Designing a minibinder for a fungal beta/gamma crystallin domain

An exposed beta strand poses a double chemical problem: its backbone needs hydrogen-bond partners, while the nonpolar side chains around it need cover from water. Such is the site on this target, a beta/gamma crystallin 'Greek key' domain-containing protein from Lindgomycetaceae. All structures and binding effects described here are computed predictions, not laboratory measurements.

Target sequence: MKSFIAILPFLGIALAETQAQVHMFACQEKMFTGICTNIAVNSNACYELSKLGTEWIRAISSASPDQGAVCTLYNEEGCTGTKLKIAACGINDLKDLDFDKTAVSFKCK

Starting binder, 82 residues: MQPFFKVKKEGDHYYIEQDDGDYSLYVEIKSDDPDILPEIQKILFRLLEKADEMSDEEFDKKLEEIKEKYKIEAKEKIKRLQ

Co-folded model of the target and the binder:
């Protein structure tokens, strides 16, 4: 019966290896201009824009998730408050959706 | 630290510069299709992110492949910061 202990850990290890990363490309001006960066985030994990520096809080004017991804922008920390869902092709000007320079956190799936 | 890029648009020309890096691109995109713009920029940004890991010849070859694939005109200006 000594092999029973070694067999059961497989399930726990497999679950830990399922995290995937998604990217959101974001810029501080419309039409993907200004200061830009490609933000990597774990799927369904809330990302605080302050991790990029305080100049990124309420600063995004255009954003584009990776193909096949959907990102939700939030106007408060911790992915709370008013939200805007965006998909691939992105949003050239967040002012068109009343979300210009508004996001504080986001998550993608 | 997360790499940042400065992007300026003047008419149908784009200037893309890696912040605190040695590299910049001058790109002319003559397409009015707004859906293609962020995809071209993502690909060019990925090239600039890796510019320090390749020779100038490798960089130029990759840029030519992008120019042909997307039917764009680009002139790189590589500037070494002091």
């Amino acid at each position: 019966m000594k092999s029973f202990i070694a067999i059961l850990p497989f399930l726990g290890i497999a679950l830990a290896e399922t995290q995937a990363q998604v990217h959101m490309f974001a810029c501080q001006e419309k039409m993907f201009t200004g200061i830009c960066t490609n933000i990597a985030v774990n799927s369904n994990a809330c990302y605080e824009l302050s991790k990029l520096g305080t100049e990124w809080i309420r600063a995004i004017s255009s954003a584009s998730p990776d193909q096949g991804a959907v990102c939700t922008l939030y106007n408060e920390e911790g992915c709370t408050g008013t939200k805007l869902k965006i998909a691939a092709c992105g949003i050239n000007d967040l002012k068109d959706l009343d979300f210009d320079k508004t996001a504080v956190s986001f998550k993608c799936k | 630290m997360q790499p940042f890029f400065k992007v300026k648009k003047e008419g149908d020309h784009y200037y893309i510069e890696q912040d605190d890096g040695d590299y910049s691109l001058y790109v002319e995109i003559k397409s009015d299709d707004p859906d293609i713009l962020p995809e071209i920029q993502k690909i060019l940004f990925r090239l600039l992110e890796k510019a320090d890991e390749m020779s100038d010849e490798e960089f130029d070859k990759k840029l030519e492949e992008i120019k042909e694939k997307y039917k764009i005109e680009a002139k790189e200006k590589i500037k070494r910061l002091q």

Initially, Phe5 and Val7 in the binder's first strand pair with the backbone of target Cys36 and Gly34. The preceding loop lies against target Ile35, Thr37, Leu52 and Trp56, and the binder's first helix covers target Phe25 and Phe32. Each design mutates the running best, beginning with this binder.

1. Problem: What happens to binding in the Phe5→Val, Glu39→Tyr variant? Solution: Predicted binding goes down, and the start remains the running best. Strand residue Phe5 pairs with target Cys36, while helix residue Glu39 only grazes target Ser64. The variant cannot be placed reliably on the target. Valine has the same backbone groups to offer, so the contacts do not explain the loss, and neither mutation can be singled out.

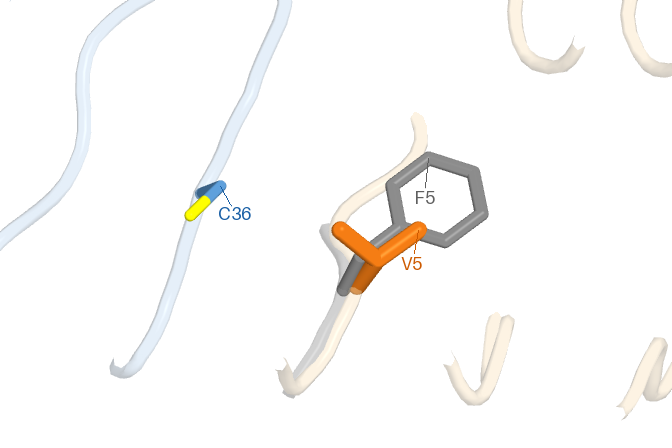
Phe5→Val beside target Cys36, with the old side chain gray, the new one orange and the target blue. Dashes in these pictures mark polar contacts in a single prediction; the text counts only contacts that most of the models share.

2. Problem: What happens to binding of the target when the binder carries Phe4→Arg? Solution: Modelled binding deteriorates sharply, and the mutation is dropped. Loop residue Phe4 rests against target Ile35, Thr37 and Trp56; with arginine, no dependable complex emerges. This largely nonpolar patch probably cannot repay the cost of stripping water from a charged group.

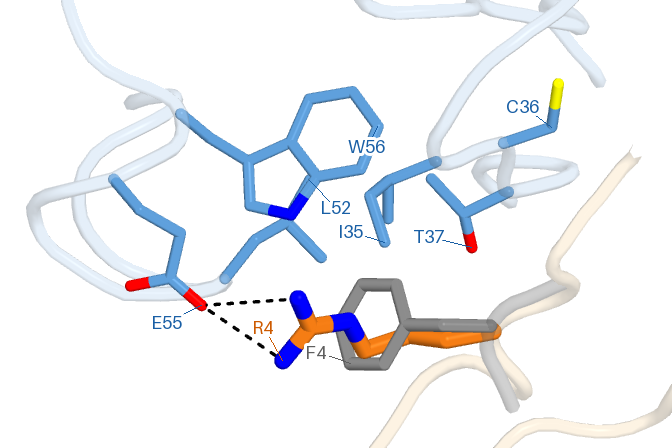
Phe4→Arg among target Ile35, Thr37, Leu52, Glu55 and Trp56.

3. Problem: Does Pro38→His with Lys42→Arg hurt or help binding? Solution: The pair is predicted to hurt and is set aside. In the helix, His38 keeps proline's contact with target Phe32 and adds a hydrogen bond to target Ser64. Arg42 still bonds to the backbone of target Pro65 and gains a salt bridge to target Asp66, but gives up lysine's contacts with target Phe25 and Ser64. Binder Lys6 also leaves target Ile35. The lost packing may outweigh the new polar bonds.

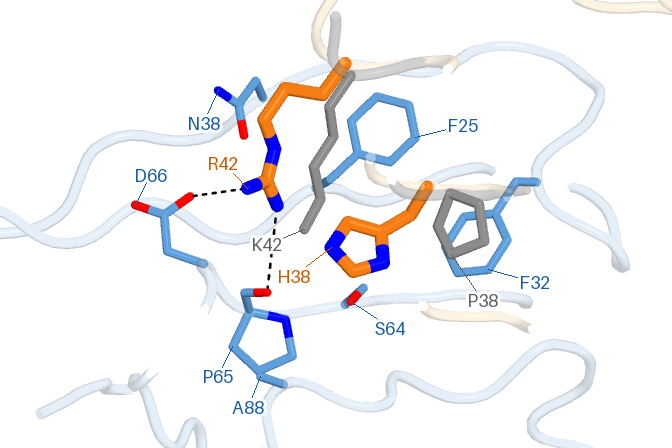
Pro38→His and Lys42→Arg with target Phe25, Phe32, Ser64, Pro65 and Asp66.

4. Problem: Does Gln2→Asn with Pro3→Ile weaken binding? Solution: No, it strengthens predicted binding, giving a new running best. In the opening loop, Asn2 loses glutamine's hydrogen bonds to target Thr37 and Asn38 and only brushes target Leu52. Ile3 retains the backbone bond to target Thr37. Elsewhere, binder Tyr14 gains target Thr33, and binder Phe45 loses target Cys36. These contacts do not readily explain the gain; perhaps removing proline lets the loop settle more comfortably.

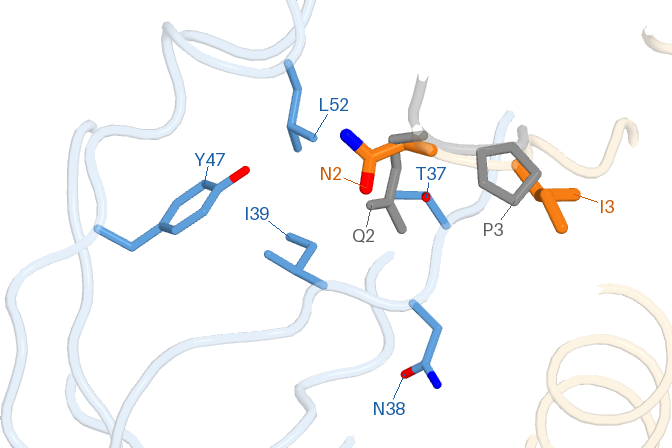
Gln2→Asn and Pro3→Ile near target Thr37, Asn38 and Leu52.

5. Problem: What happens to binding in the Ile29→Val variant? Solution: It is expected to stay put, and Ile29 is retained. Neither side chain at this third-strand position makes lasting contact with the target, so removing one carbon plausibly matters little.

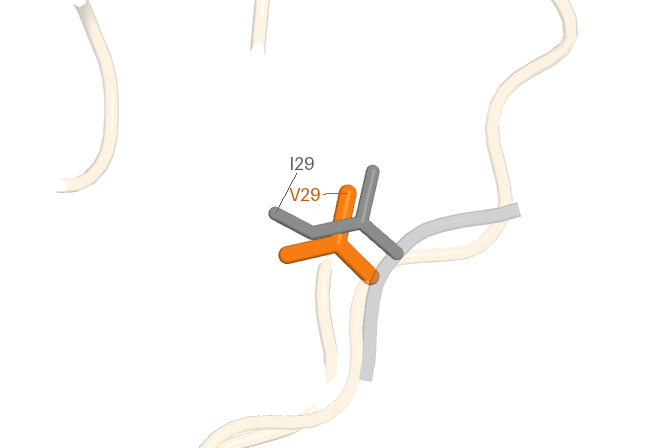
Ile29→Val, with no target residue near enough to draw.

6. Problem: What happens when the binder carries Phe4→Ile and Lys6→Arg? Solution: Computed binding stays about level, so the running best stands. Ile4 only skims the target patch of Ile35, Thr37 and Trp56 that phenylalanine covers. In the strand, Arg6 brushes target Gly34 just as lysine does. A smaller hydrocarbon thus seems tolerable at position 4, although the two mutations could offset each other.

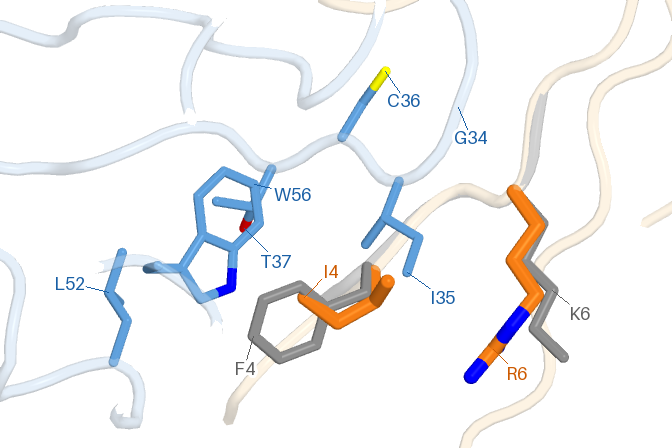
Phe4→Ile and Lys6→Arg with target Gly34, Ile35, Thr37 and Trp56.

7. Problem: Does Val7→Phe hurt or help binding? Solution: It hurts badly in the prediction and is discarded. Val7 fits against target Thr33 and Cys36 while its backbone pairs with target Gly34. The phenylalanine variant finds no convincing placement. Its ring is probably too bulky to let the strands approach within hydrogen-bonding distance.

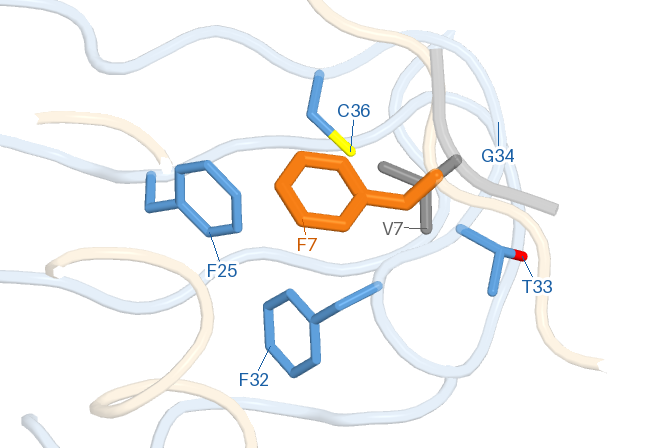
Val7→Phe near target Phe25, Phe32, Thr33, Gly34 and Cys36.

8. Problem: Does Phe4→Tyr with Tyr14→Ala weaken binding? Solution: Yes, predicted binding is far weaker, and neither is kept. Phe4 covers the patch around target Trp56, and Tyr14, in the binder's second strand, leans on target Thr33. The variant's contacts are too uncertain to read. Burying a hydroxyl at position 4 could be costly, as could removing the ring at position 14.

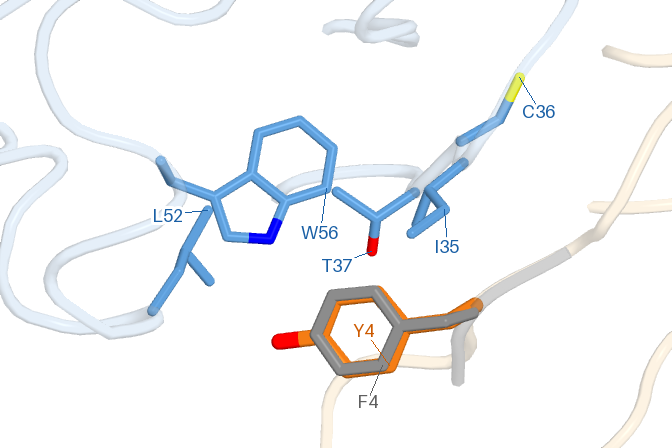
Phe4→Tyr beside target Ile35, Thr37, Leu52 and Trp56.

9. Problem: What happens to binding in the Gln41→Asp, Arg46→Asn variant? Solution: Modelled binding falls steeply, leaving the running best unchanged. In the helix, Gln41 lies on target Phe25 and bonds to the backbone of target Phe32, while Arg46 forms a salt bridge with target Asp66. No reliable arrangement emerges for the variant. Aspartate is shorter than glutamine and lacks its hydrogen-bond donor, and asparagine lacks arginine's charge, so either could be responsible.

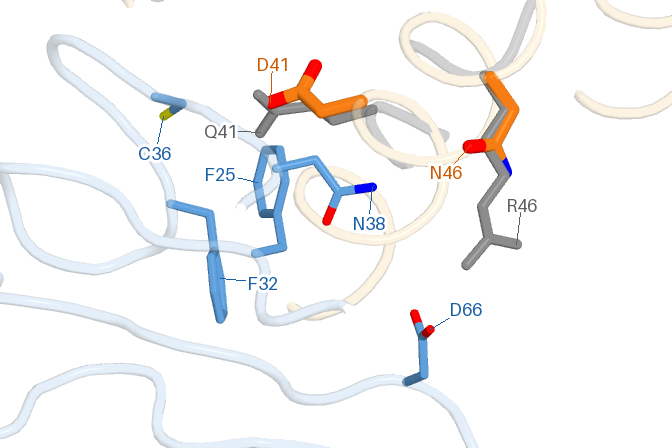
Gln41→Asp and Arg46→Asn, overlaid on the earlier pose, with target Phe25, Phe32 and Asp66.

10. Problem: What happens when the binder carries Phe45→Leu and Arg46→Asp? Solution: Binding is predicted to deteriorate greatly, and both are dropped. Helix residue Phe45 rests on target Thr37 and Asn38, next to the Arg46 salt bridge; where the variant sits is unclear. Leucine offers less flat surface, and aspartate may repel target Asp66. Arg46 is lost in both this design and the previous one, which suggests, without proving, that it matters.

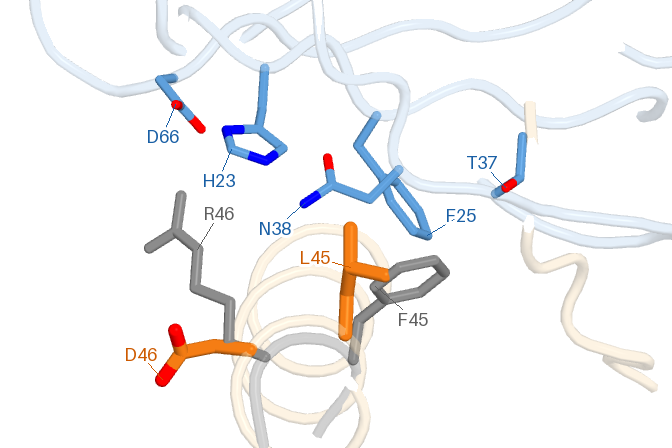
Phe45→Leu and Arg46→Asp, overlaid on the earlier pose, with target Phe25, Thr37, Asn38 and Asp66.

11. Problem: Does Leu37→Phe with Glu49→Gly hurt or help binding? Solution: The pair hurts computed binding severely and is not kept. Leu37 touches target Phe32, whereas Glu49 has no lasting target partner. The variant yields no trustworthy complex. A ring might crowd target Phe32, or flexible glycine might destabilize the helix carrying both positions.

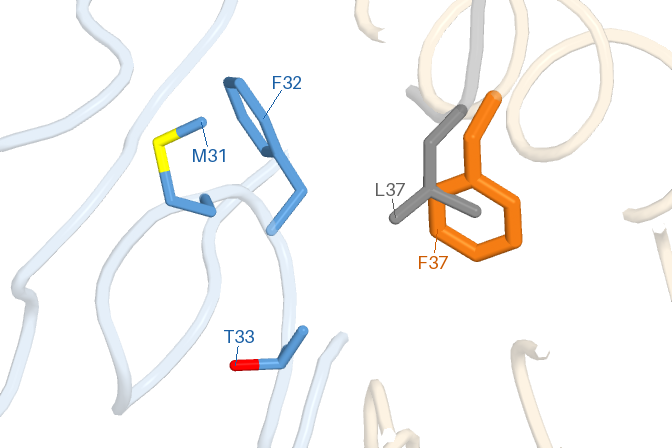
Leu37→Phe, overlaid on the earlier pose, with target Met31, Phe32 and Thr33.

12. Problem: Does Phe5→Tyr weaken binding? Solution: No, modelled binding strengthens, and this becomes the running best. Tyr5 keeps the backbone pairing with target Cys36, and its hydroxyl gains no target partner. Elsewhere, binder Phe4, Lys9 and Asp32 pick up target Leu52, Thr33 and Asn92, respectively, while other contacts lapse, including the bond from binder Lys42 to target Ser64. The benefit may come indirectly, from a shift in how the binder sits.

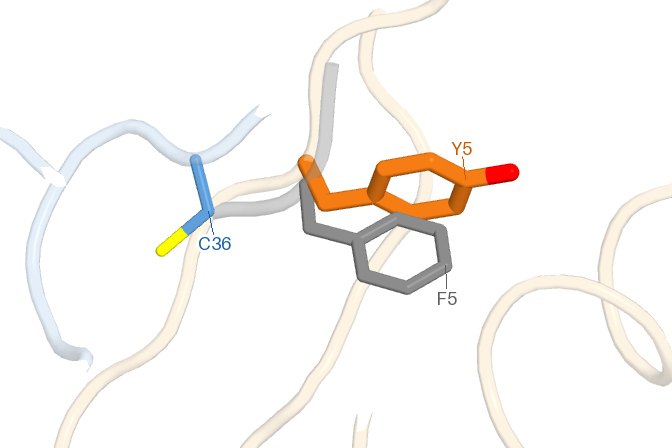
Phe5→Tyr beside target Cys36.

13. Problem: What happens to binding in the Val7→Glu, Lys9→Arg variant? Solution: It is expected to drop sharply, so neither is adopted. Both original strand residues touch target Thr33, and Val7 also meets target Gly34 and Cys36. The variant has no dependable placement. Glutamate probably puts a charge where a compact hydrocarbon fits, echoing the sensitivity in design 7, though Arg9 may contribute.

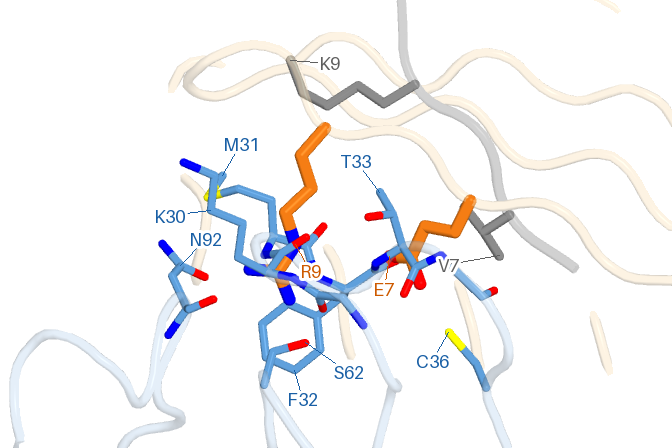
Val7→Glu and Lys9→Arg, overlaid on the earlier pose, with target Thr33, Gly34 and Cys36.

14. Problem: What happens when the binder carries Tyr5→Phe and Pro38→Met? Solution: Predicted binding improves, and both enter the running best. Position 5 still pairs with target Cys36, and Met38 meets target Phe25, Phe32 and Ser64, as proline does. The contacts gained in design 12 disappear, but binder Pro34, Gln41 and Lys42 engage target Met31, Cys36 and Ser64, respectively. Only Met38 distinguishes this sequence from design 4, so it accounts for the gain over that design. Its flexible nonpolar chain may fit the target's rings more closely.

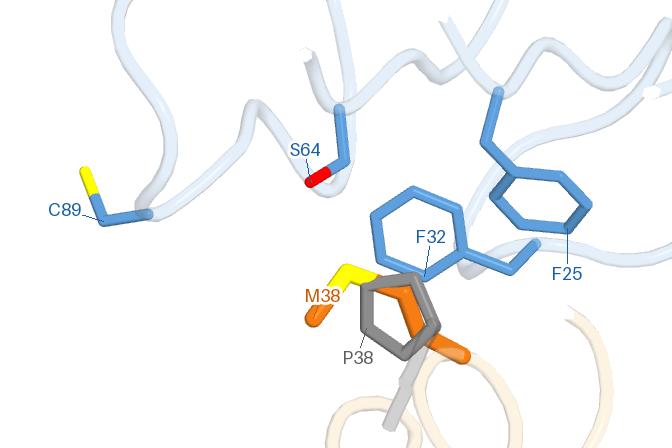
Pro38→Met with target Phe25, Phe32, Ser64 and Cys89.

15. Problem: Does Glu28→Lys with Asp35→Asn hurt or help binding? Solution: The pair is predicted to help and is carried forward. Position 28, in the third strand, has no steady target partner before or after. In the helix, Asp35 grazes target Asn92, and Asn35 also brushes target Phe32. Such light contacts explain little. Both mutations make the binder's net charge more positive, which may matter, but neither is tested alone.

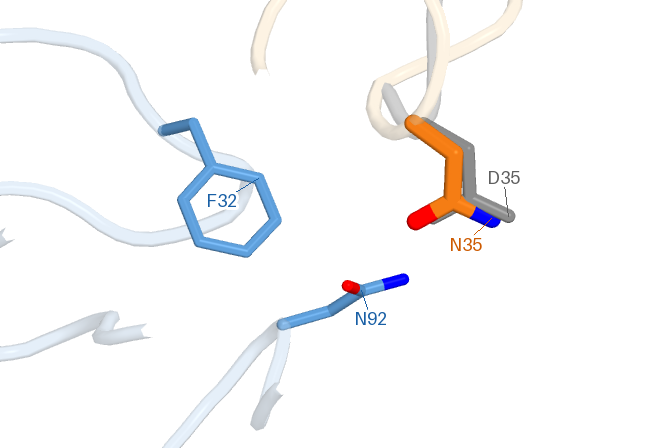
Asp35→Asn near target Phe32 and Asn92.

16. Problem: Does Leu25→Val with Glu53→Lys weaken binding? Solution: Yes, in the prediction it does, and the running best stands. Neither third-strand position 25 nor helix position 53 steadily touches the target in either design. The contacts offer no explanation, though a disturbance of the binder's own fold is possible.

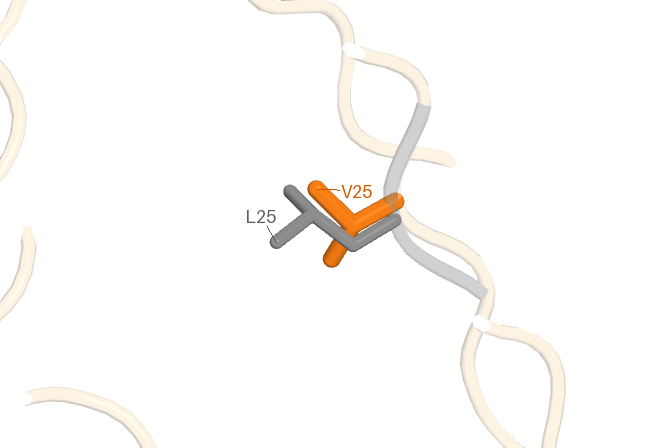
Leu25→Val, with no target residue near enough to draw.

The overall best is design 15, predicted to bind far better than the start, with a confidently modelled interface. It carries Gln2→Asn, Pro3→Ile, Glu28→Lys, Asp35→Asn and Pro38→Met.

Final sequence: MNIFFKVKKEGDHYYIEQDDGDYSLYVKIKSDDPNILMEIQKILFRLLEKADEMSDEEFDKKLEEIKEKYKIEAKEKIKRLQ

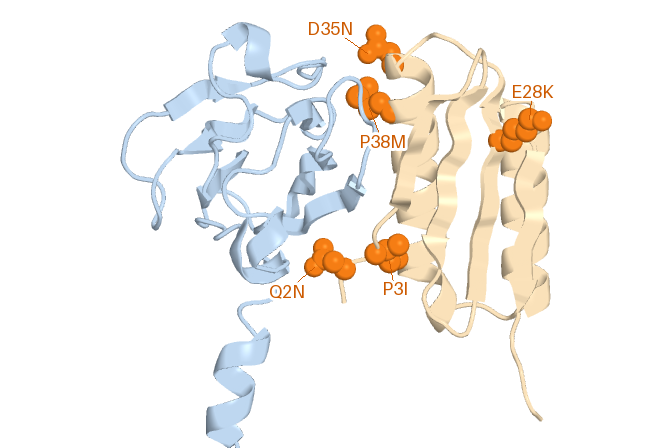
The whole final complex, with the target pale blue, the binder pale orange and side chains that differ from the start as orange spheres.

The predictions favor a binder whose backbone, at positions 3, 5 and 7, hydrogen-bonds to target Thr37, Cys36 and Gly34. Along this stretch they favor a hydrocarbon side chain at position 4 over target Ile35 and Trp56, an aromatic residue at 5 and compact valine at 7. On the helix, they favor nonpolar Leu37 and Met38 against target Phe32, with Gln41 and Lys42 long enough to cover target Phe25 while bonding to the target's backbone. Aromatic Phe45 and positively charged Arg46 also look worth keeping, although most of the helix evidence comes from paired mutations.

The predictions argue most clearly against arginine at binder position 4 and a bulky ring at 7. More tentatively, they disfavor acids at 7, 41 and 46, glycine within the helix, and trading nonpolar packing for extra polar bonds.